Redesigning an antibody Fv against a conserved domain protein from Acidobacteriaceae, one mutation at a time

The surface covered by this binder is a mostly greasy patch bordered by charge. One helix offers aromatic and charged side chains, neighbouring strands add aliphatic ones and an acidic residue, and a loop supplies a run of hydrophobic residues. The target is a conserved domain protein from Acidobacteriaceae, and the sequence shown may be only one domain of it. The binder is an antibody Fv, made of a heavy-chain variable domain (VH) and a light-chain variable domain (VL).

Target sequence: MAIRLMEAWALLLYFDCLMRFGNFEKLYAAVRSCPRRQSSHADLDALCRAMDLACVFYFKRVLCLQRSAATAVMFRRQGYAADLVIGVQLLPFYSHAWVECNGRVVNDRPYVRDKFQVLERC

Starting binder, VH and VL: VH: QVQLVQSGAEVKKPGASVKVSCRASGYNIKYYALHWVRQAPGQGLEWMGWSLAAAGVTNYTQKFQGRVTLTTDTSINTAYMELSRLRPDDTAVYYCARSIGFFNPFGGLDPWGQGTLVTVSS VL: QSVLTQPPSASGSPGQSVTISCTGTSNNIGGYDYVSWYQHHPGKAPKLMIYEVSKRASGVPDRFSGSKSGNTASLTVSGLQAEDEADYYCNSAAIGDTVVFGGGTKLTVL

The two are predicted to dock like this:
């Protein structure tokens, strides 16, 4: 609850800094290297609510890539098999990011899988 | 250091096929589109196609549709361009080149391979 | 037969500025902001100078600049130097997720 809110906010800050002082490839690699922990502890809906609340308290607008990277890491720290999914529209190039868990989109609308061509997941 | 190294020059007869390799080092070829561009003697640069291994997507100019095949072996970080039913006017230097955009095929092309001369004798 | 039209040649004296045009259609330059410029010395691989209309590639001096208006992109080389003598090619993303090149411009430094 309060611990999950602080964790979510810290992850938002971490990925904000990584996007600002790094690049997309470094963010993707950071998520790819994050291991799934062996235990599942918190309820999935509680994790989503914590992330949503952290986004409300964040001091600037939270981007979809930032939120999705933070969500994937937070879920894996709680033992969930969470994937960061990158989808694109090629021309003009536009990218979108979301999280899937157990084959389901968990932090965005379900139609994102159909709207974007999935390039990669980690 | 990001580098593309191509296979050596080839001499072919009309009707044959040629397969040019392009080995990448310093980055993962899976995540960046690889373009193939040729230059016939006394002519300008001609775009042939691109491939993005992460998505399993390829695109070709209509001129080469049905004659060109682009493949990638991500395990050895190497891409291939095969051109079939060769004609004397396929005599050219063939280049591979990486798009600088992560997942984005429409970034600028950097680096380029050193080029592979393919001579098709009549 | 190039899809994008460039002048076949351009010239200028050392220290002057030269602008090379690249004209396409709404299906390429006019519709998308994915124009690149390449410098090509004979016997070498092409070198990326400008991408996404106006962004300079790493290590490219700021005397090279790019822009576009409507269906025409432009490369401007200011403060011409002898080493700038080369062929220059534009390219653009095009409808159908493809790429098209210009015919090239031979830049001569007088």
């Amino acid at each position: 609850m309060a611990i999950r809110l602080m964790e979510a906010w810290a992850l938002l800050l971490y990925f904000d800094c990584l996007m600002r002082f790094g690049n997309f490839e470094k963010l993707y690699a950071a998520v790819r290297s994050c291991p799934r922990r062996q235990s599942s502890h918190a309820d999935l809906d509680a994790l989503c609510r914590a992330m949503d609340l952290a986004c409300v308290f964040y001091f600037k607008r939270v981007l979809c890539l930032q939120r999705s990277a933070a969500t994937a890491v937070m879920f894996r720290r709680q033992g969930y098999a969470a994937d960061l999914v990158i989808g694109v529209q090629l021309l003009p190039f536009y990218s979108h990011a979301w999280v899937e868990c157990n084959g389901r989109v968990v932090n965005d609308r379900p139609y994102v899988r159909d709207k974007f061509q999935v390039l990669e997941r980690c | 250091q990001v580098q593309l190294v191509q296979s050596g020059a080839e001499v072919k007869k009309p009707g044959a096929s040629v397969k040019v390799s392009c080995r990448a080092s310093g980055y993962n070829i899976k995540y960046y589109a690889l373009h193939w561009v040729r230059q016939a003697p006394g002519q300008g640069l001609e775009w042939m196609g691109w491939s993005l291994a992460a998505a399993g997507v390829t695109n070709y100019t209509q001129k080469f549709q049905g004659r060109v095949t682009l493949t990638t072996d991500t395990s050895i970080n190497t891409a291939y361009m095969e051109l079939s039913r060769l004609r004397p006017d396929d005599t050219a230097v063939y280049y591979c080149a990486r798009s600088i955009g992560f997942f984005n095929p429409f970034g600028g092309l950097d680096p380029w391979g050193q080029g592979t001369l393919v001579t098709v004798s009549s | 037969q190039s899809v994008l039209t460039q002048p076949p040649s351009a010239s200028g004296s050392p220290g002057q500025s030269v602008t090379i045009s690249c004209t396409g259609t709404s299906n390429n330059i006019g519709g998308y902001d994915y124009v690149s410029w390449y410098q090509h010395h004979p016997g070498k691989a092409p070198k990326l100078m400008i991408y996404e209309v106006s962004k300079r590639a790493s290590g490219v001096p700021d005397r090279f600049s790019g822009s576009k208006s409507g269906n025409t992109a432009s490369l401007t080389v200011s403060g011409l130097q002898a080493e700038d003598e080369a062929d220059y090619y534009c390219n653009s993303a095009a409808i159908g997720d493809t790429v098209v090149f210009g015919g090239g411009t031979k830049l001569t430094v007088l």

Residues are counted sequentially along each chain shown, not by an antibody numbering scheme. No binding was measured for anything described here; structures and effects alike are computed predictions.

On the target, the helix contributes Phe24, Glu25, Tyr28 and Arg32, the strands Ile86, Val118, Leu119 and Glu120, and the loop Leu90, Leu91, Pro92 and Phe93. In the starting model, VH does most of the work. Lys30 forms a salt bridge with the target's Glu120, and Tyr31 lies against Tyr28 and Glu120 while hydrogen bonding to Arg32. In CDR-H3, Phe102 and Phe103 cover the helix and strands, while Asn104, Pro105 and Phe106 meet the loop. VL adds Tyr32 and Tyr34 over Leu91, with Tyr34 also touching Pro92. Each variant below was built on the best design so far and compared with it.

The first variant carried VH Phe106→Arg. This mutation and its predicted consequence for complex formation with the target: a loss. Phe106, in CDR-H3, had rested against the target's Leu90 and Leu91. With Arg there, the model could not settle on a reliable placement, so no new contacts can be read. A likely reason is that a charged side chain suits this greasy loop poorly. The starting design remained the best design so far.

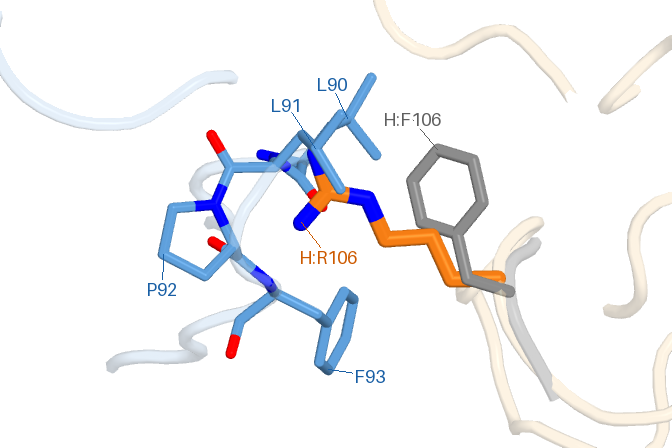
VH Phe106→Arg, laid onto the earlier design's pose near target residues Leu90, Leu91, Pro92 and Phe93, with the old side chain in gray, the new one in orange and the target in blue. Only one of the repeated predictions is pictured each time, with dashes for its possible hydrogen bonds; the discussion ignores those that don't recur across predictions.

The same position was then given a smaller hydrophobic residue, VH Phe106→Leu. Predicted affinity decreased relative to the best design so far. Again the model gave no trustworthy placement, so the contacts cannot explain the result. Leu keeps the greasy character but lacks the aromatic ring, which may be what this spot misses. Phe106 stayed.

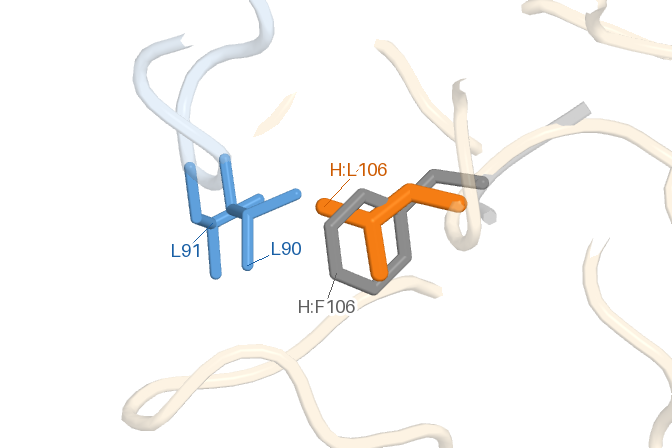
VH Phe106→Leu, laid onto the earlier design's pose beside target residues Leu90 and Leu91.

Next came VH Tyr31→Trp, in CDR-H1. The variant was predicted to associate with the target far more readily than the best design so far. Tyr31 had touched the target's Tyr28 and Glu120 and hydrogen bonded to Arg32. Trp31 gave up that hydrogen bond but lay across Phe24, Glu25, Tyr28 and Glu120. Nearby, VH Asn28 gained a hydrogen bond to Glu25, and VH Phe103 reached Phe93. The larger aromatic surface of Trp probably suits this mixed patch. Trp31 was carried forward.

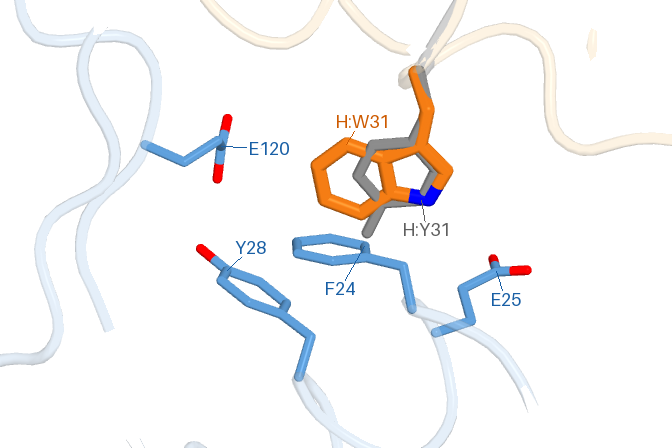
VH Tyr31→Trp, with the old binder laid onto the new pose, near target residues Phe24, Glu25, Tyr28 and Glu120.

The following variant changed CDR-H2 with VH Ala54→Arg. This mutation and its predicted consequence for complex formation with the target: no real difference. Ala54 had sat against the target's Glu120; Arg54 stayed there and added a salt bridge to it. Meanwhile, VL Tyr34 lost its touch on Pro92. One possible reading is that the new charge pairing was offset by the cost of stripping water from both charged groups. Ala54 was kept.

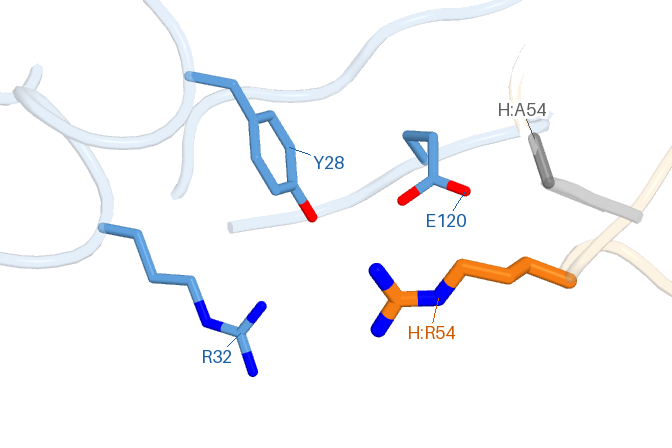
VH Ala54→Arg near target residues Tyr28, Arg32 and Glu120.

Three mutations then came together: VH Asn28→Lys + VH Phe103→Met + VL Ala94→Tyr. Predicted affinity decreased relative to the best design so far. Asn28 had hydrogen bonded to the target's Glu25, whereas Lys28 held no steady contact. Phe103 had touched Phe24, Ile86, Phe93 and Leu119; Met103 kept all but Phe93. In VL, residue 94 only grazed Leu91 before and after. The lost contacts fit the weaker prediction, but the three effects cannot be separated. None of the mutations was carried forward.

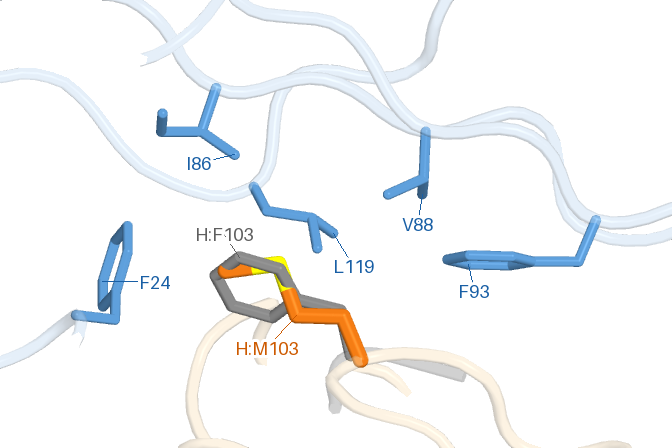
VH Phe103→Met, one of three mutations in this variant, near target residues Phe24, Ile86, Val88, Phe93 and Leu119.

A single mutation in CDR-H3 followed, VH Phe102→Leu. The variant was predicted to associate more readily than the best design so far. Both side chains lay against the target's Phe24, and the only listed change was a loss, of the contact between VH Trp31 and Glu25. The contacts therefore do not explain the improvement. Leu102 was carried forward.

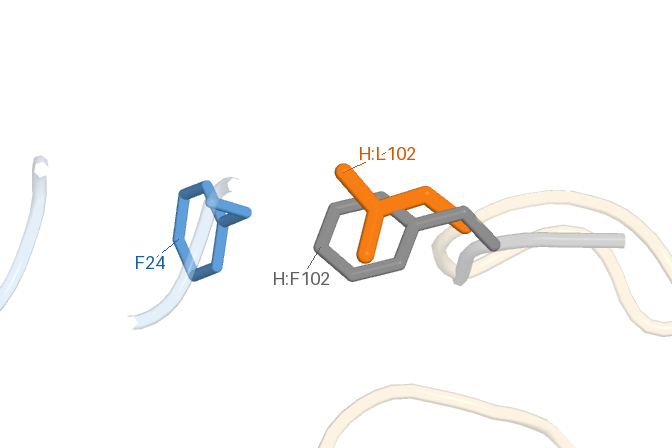
VH Phe102→Leu beside target residue Phe24.

With Trp31 and Leu102 in place, VH Phe106→Leu was tried again. This mutation and its predicted consequence for complex formation with the target: a large loss. This time the model did show the contacts. Phe106 had covered both Leu90 and Leu91 of the target; Leu106 held only Leu91, and VL Tyr34 let go of Pro92. The smaller side chain probably leaves part of the greasy loop uncovered. Phe106 was retained.

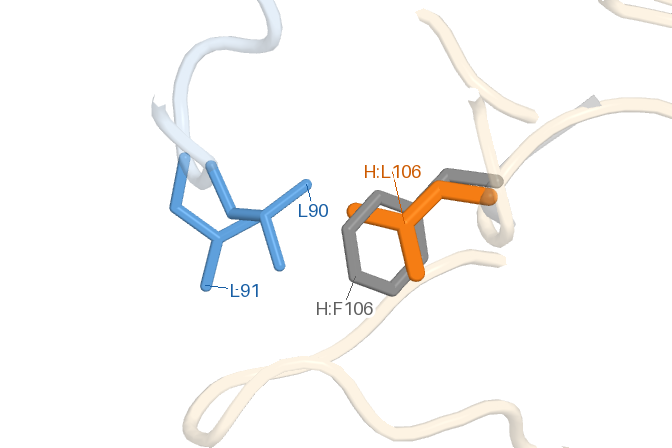
VH Phe106→Leu, in the updated design, beside target residues Leu90 and Leu91.

Another triple variant combined VH Ala54→Lys + VH Leu102→Tyr + VL Ile95→Glu. Predicted affinity increased relative to the best design so far. Lys54 lay along the target's Val118 and Leu119, where Ala54 had touched Glu120. Tyr102 kept Phe24 and added Glu25, which its ring and polar hydroxyl may suit. VL residue 95 made only marginal contact with Leu91 either way. Hydrogen bonds from VH Asn28 and Trp31 to Glu25 disappeared, while VH Val57 gained Leu119. The gain belongs to the set, not to any one member. All three mutations were carried forward.

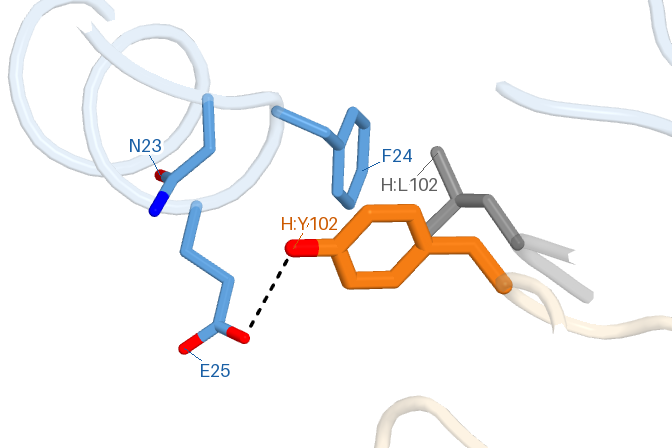
VH Leu102→Tyr, one of three mutations in this variant, near target residues Asn23, Phe24 and Glu25.

Back in CDR-H2, the next variant carried VH Leu52→Phe. It was predicted to associate about as readily as the best design so far. Leu52 and Phe52 both rested on the target's Leu119. VL Ala93 picked up Leu91, while VH Phe103 lost Phe93. Either hydrophobic side chain seems acceptable against Leu119. Leu52 was kept.

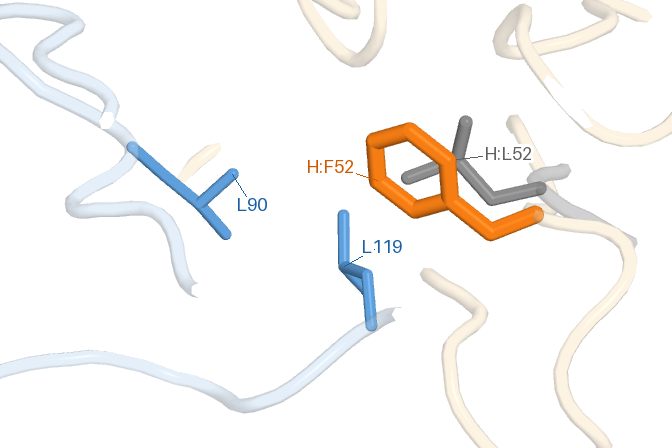
VH Leu52→Phe near target residues Leu90 and Leu119.

The next mutation was VH Asn104→Ile, in CDR-H3. Its predicted consequence for complex formation with the target: a loss. Asn104 and Ile104 both touched the target's Phe93, so the direct contact does not account for the result. Elsewhere, VH Lys54 moved its contact from Leu119 to Glu120, and VH Val57 left Leu119. Asn104 stayed.

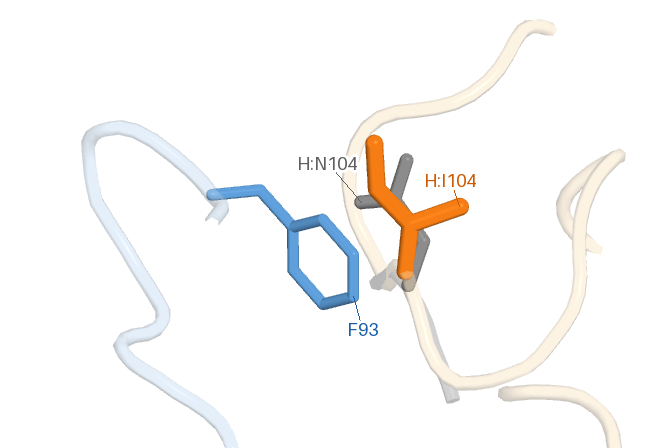
VH Asn104→Ile beside target residue Phe93.

VH Lys54→Thr then tested one member of the earlier triple. Predicted affinity roughly matched the best design so far. Lys54 had lain along the target's Val118 and Leu119; the shorter Thr54 kept only Leu119. VH Ala55 gained Leu119 as VH Val57 lost it, an exchange that may help explain the small effect. Lys54 was kept, though this comparison gives it no clear advantage.

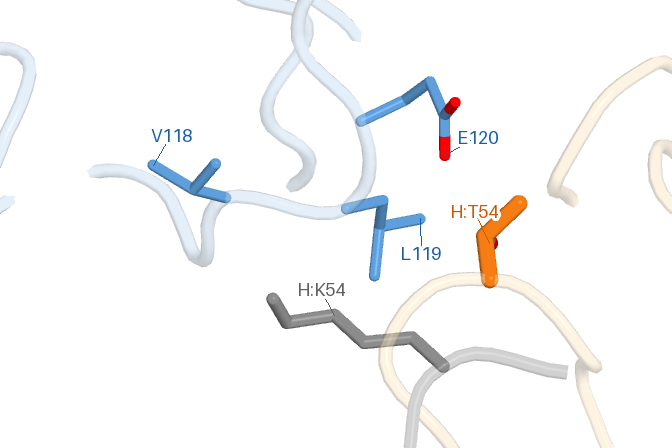
VH Lys54→Thr near target residues Val118, Leu119 and Glu120.

Another member of that triple was altered by VH Tyr102→Met. The variant was predicted to associate less readily than the best design so far. Tyr102 had touched the target's Phe24 and Glu25; Met102 kept only Phe24. VH Asn28 and Trp31 regained hydrogen bonds to Glu25, but VH Phe103 lost Glu120 and VL Tyr34 lost Pro92. Met has neither an aromatic ring nor a hydroxyl, which may matter here. Tyr102 remained.

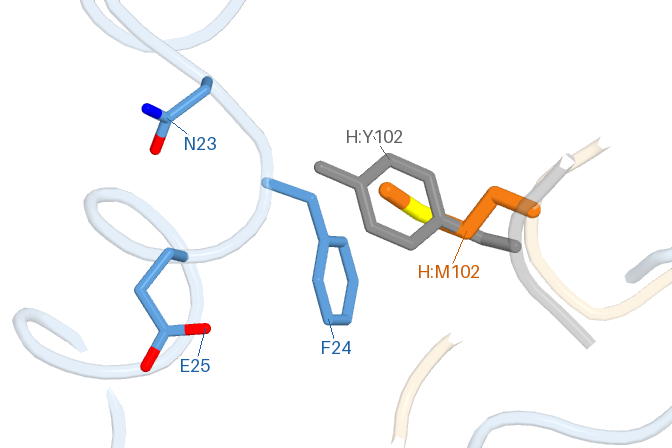
VH Tyr102→Met near target residues Asn23, Phe24 and Glu25.

In CDR-H1, the next variant carried VH Tyr32→Trp. This mutation and its predicted consequence for complex formation with the target: a loss. By this stage Tyr32 only brushed the target's Glu25, and Trp32 did no more. VH Lys54 and Val57 lost Leu119, while Ala55 gained it. Extra aromatic bulk brought no new direct contact, and the cause of the loss remains unclear. Tyr32 was kept.

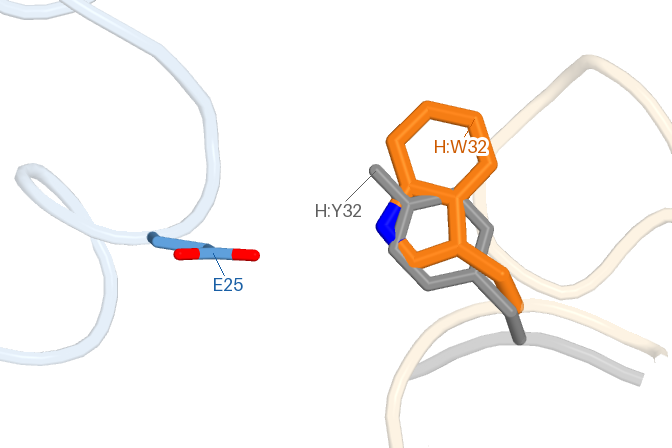
VH Tyr32→Trp beside target residue Glu25.

The next variant joined VH Trp31→Tyr + VH Lys54→Arg + VH Asn104→Phe. Predicted affinity decreased greatly relative to the best design so far. Tyr31 kept the target's Phe24 and Glu25 but lost Tyr28 and Glu120, which Trp31 had covered. Arg54 formed a salt bridge with Glu120 and a hydrogen bond to the backbone of Leu119, yet these did not rescue the variant. Phe104 still touched Phe93, while VH Phe103 no longer did. Losing the broad Trp surface may have contributed, but the mutations cannot be judged separately. The best design so far was unchanged.

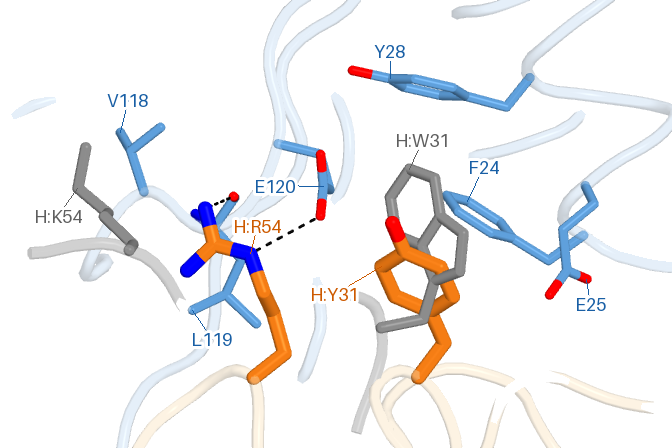
VH Trp31→Tyr and VH Lys54→Arg, drawn from a three-mutation variant, near target residues Phe24, Glu25, Tyr28, Val118, Leu119 and Glu120.

The overall best is therefore the design with VH Trp31, Lys54 and Tyr102 and VL Glu95, which is predicted to bind far better than the starting binder.

Final binder, VH and VL: VH: QVQLVQSGAEVKKPGASVKVSCRASGYNIKWYALHWVRQAPGQGLEWMGWSLAKAGVTNYTQKFQGRVTLTTDTSINTAYMELSRLRPDDTAVYYCARSIGYFNPFGGLDPWGQGTLVTVSS VL: QSVLTQPPSASGSPGQSVTISCTGTSNNIGGYDYVSWYQHHPGKAPKLMIYEVSKRASGVPDRFSGSKSGNTASLTVSGLQAEDEADYYCNSAAEGDTVVFGGGTKLTVL

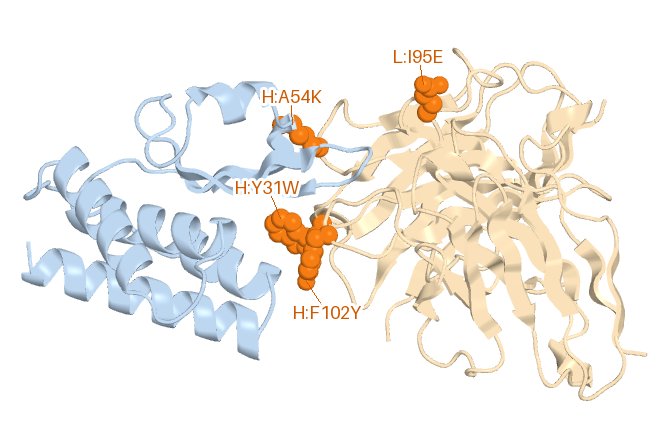
The whole final complex, with the target in pale blue, the binder in pale orange and the side chains that differ from the start as orange spheres.

What this target wants from a binder, as far as the predictions go, is broad aromatic cover with polar groups at the edges. They favor Trp at VH 31, spread over the target's Phe24, Glu25, Tyr28 and Glu120. They favor Phe at VH 106 against Leu90 and Leu91; Arg and Leu both fared worse there. At VH 102, Leu was preferred to Phe, and Tyr to Met, but Tyr's advantage over Leu was seen only alongside other mutations. Phe at VH 103 bridges the helix, strands and loop, and its replacement by Met was tested only in a losing combination.

VH 52 needs a hydrophobic side chain against Leu119, and Leu or Phe will serve. VH 54 is tolerant: Ala and Arg came out alike in one background, Lys and Thr in another, so a salt bridge to Glu120 there promises little by itself. Lys30 already pairs with Glu120. The predictions also favor keeping Asn at VH 104 and Tyr at VH 32, although the contacts do not show why. In VL, Tyr32 and Tyr34 cover the loop around Leu91, while residues 94 and 95 touch too little to teach much. The choices to avoid are charge or lost aromatic bulk at VH 106, and added bulk at VH 32 that gains no new contact.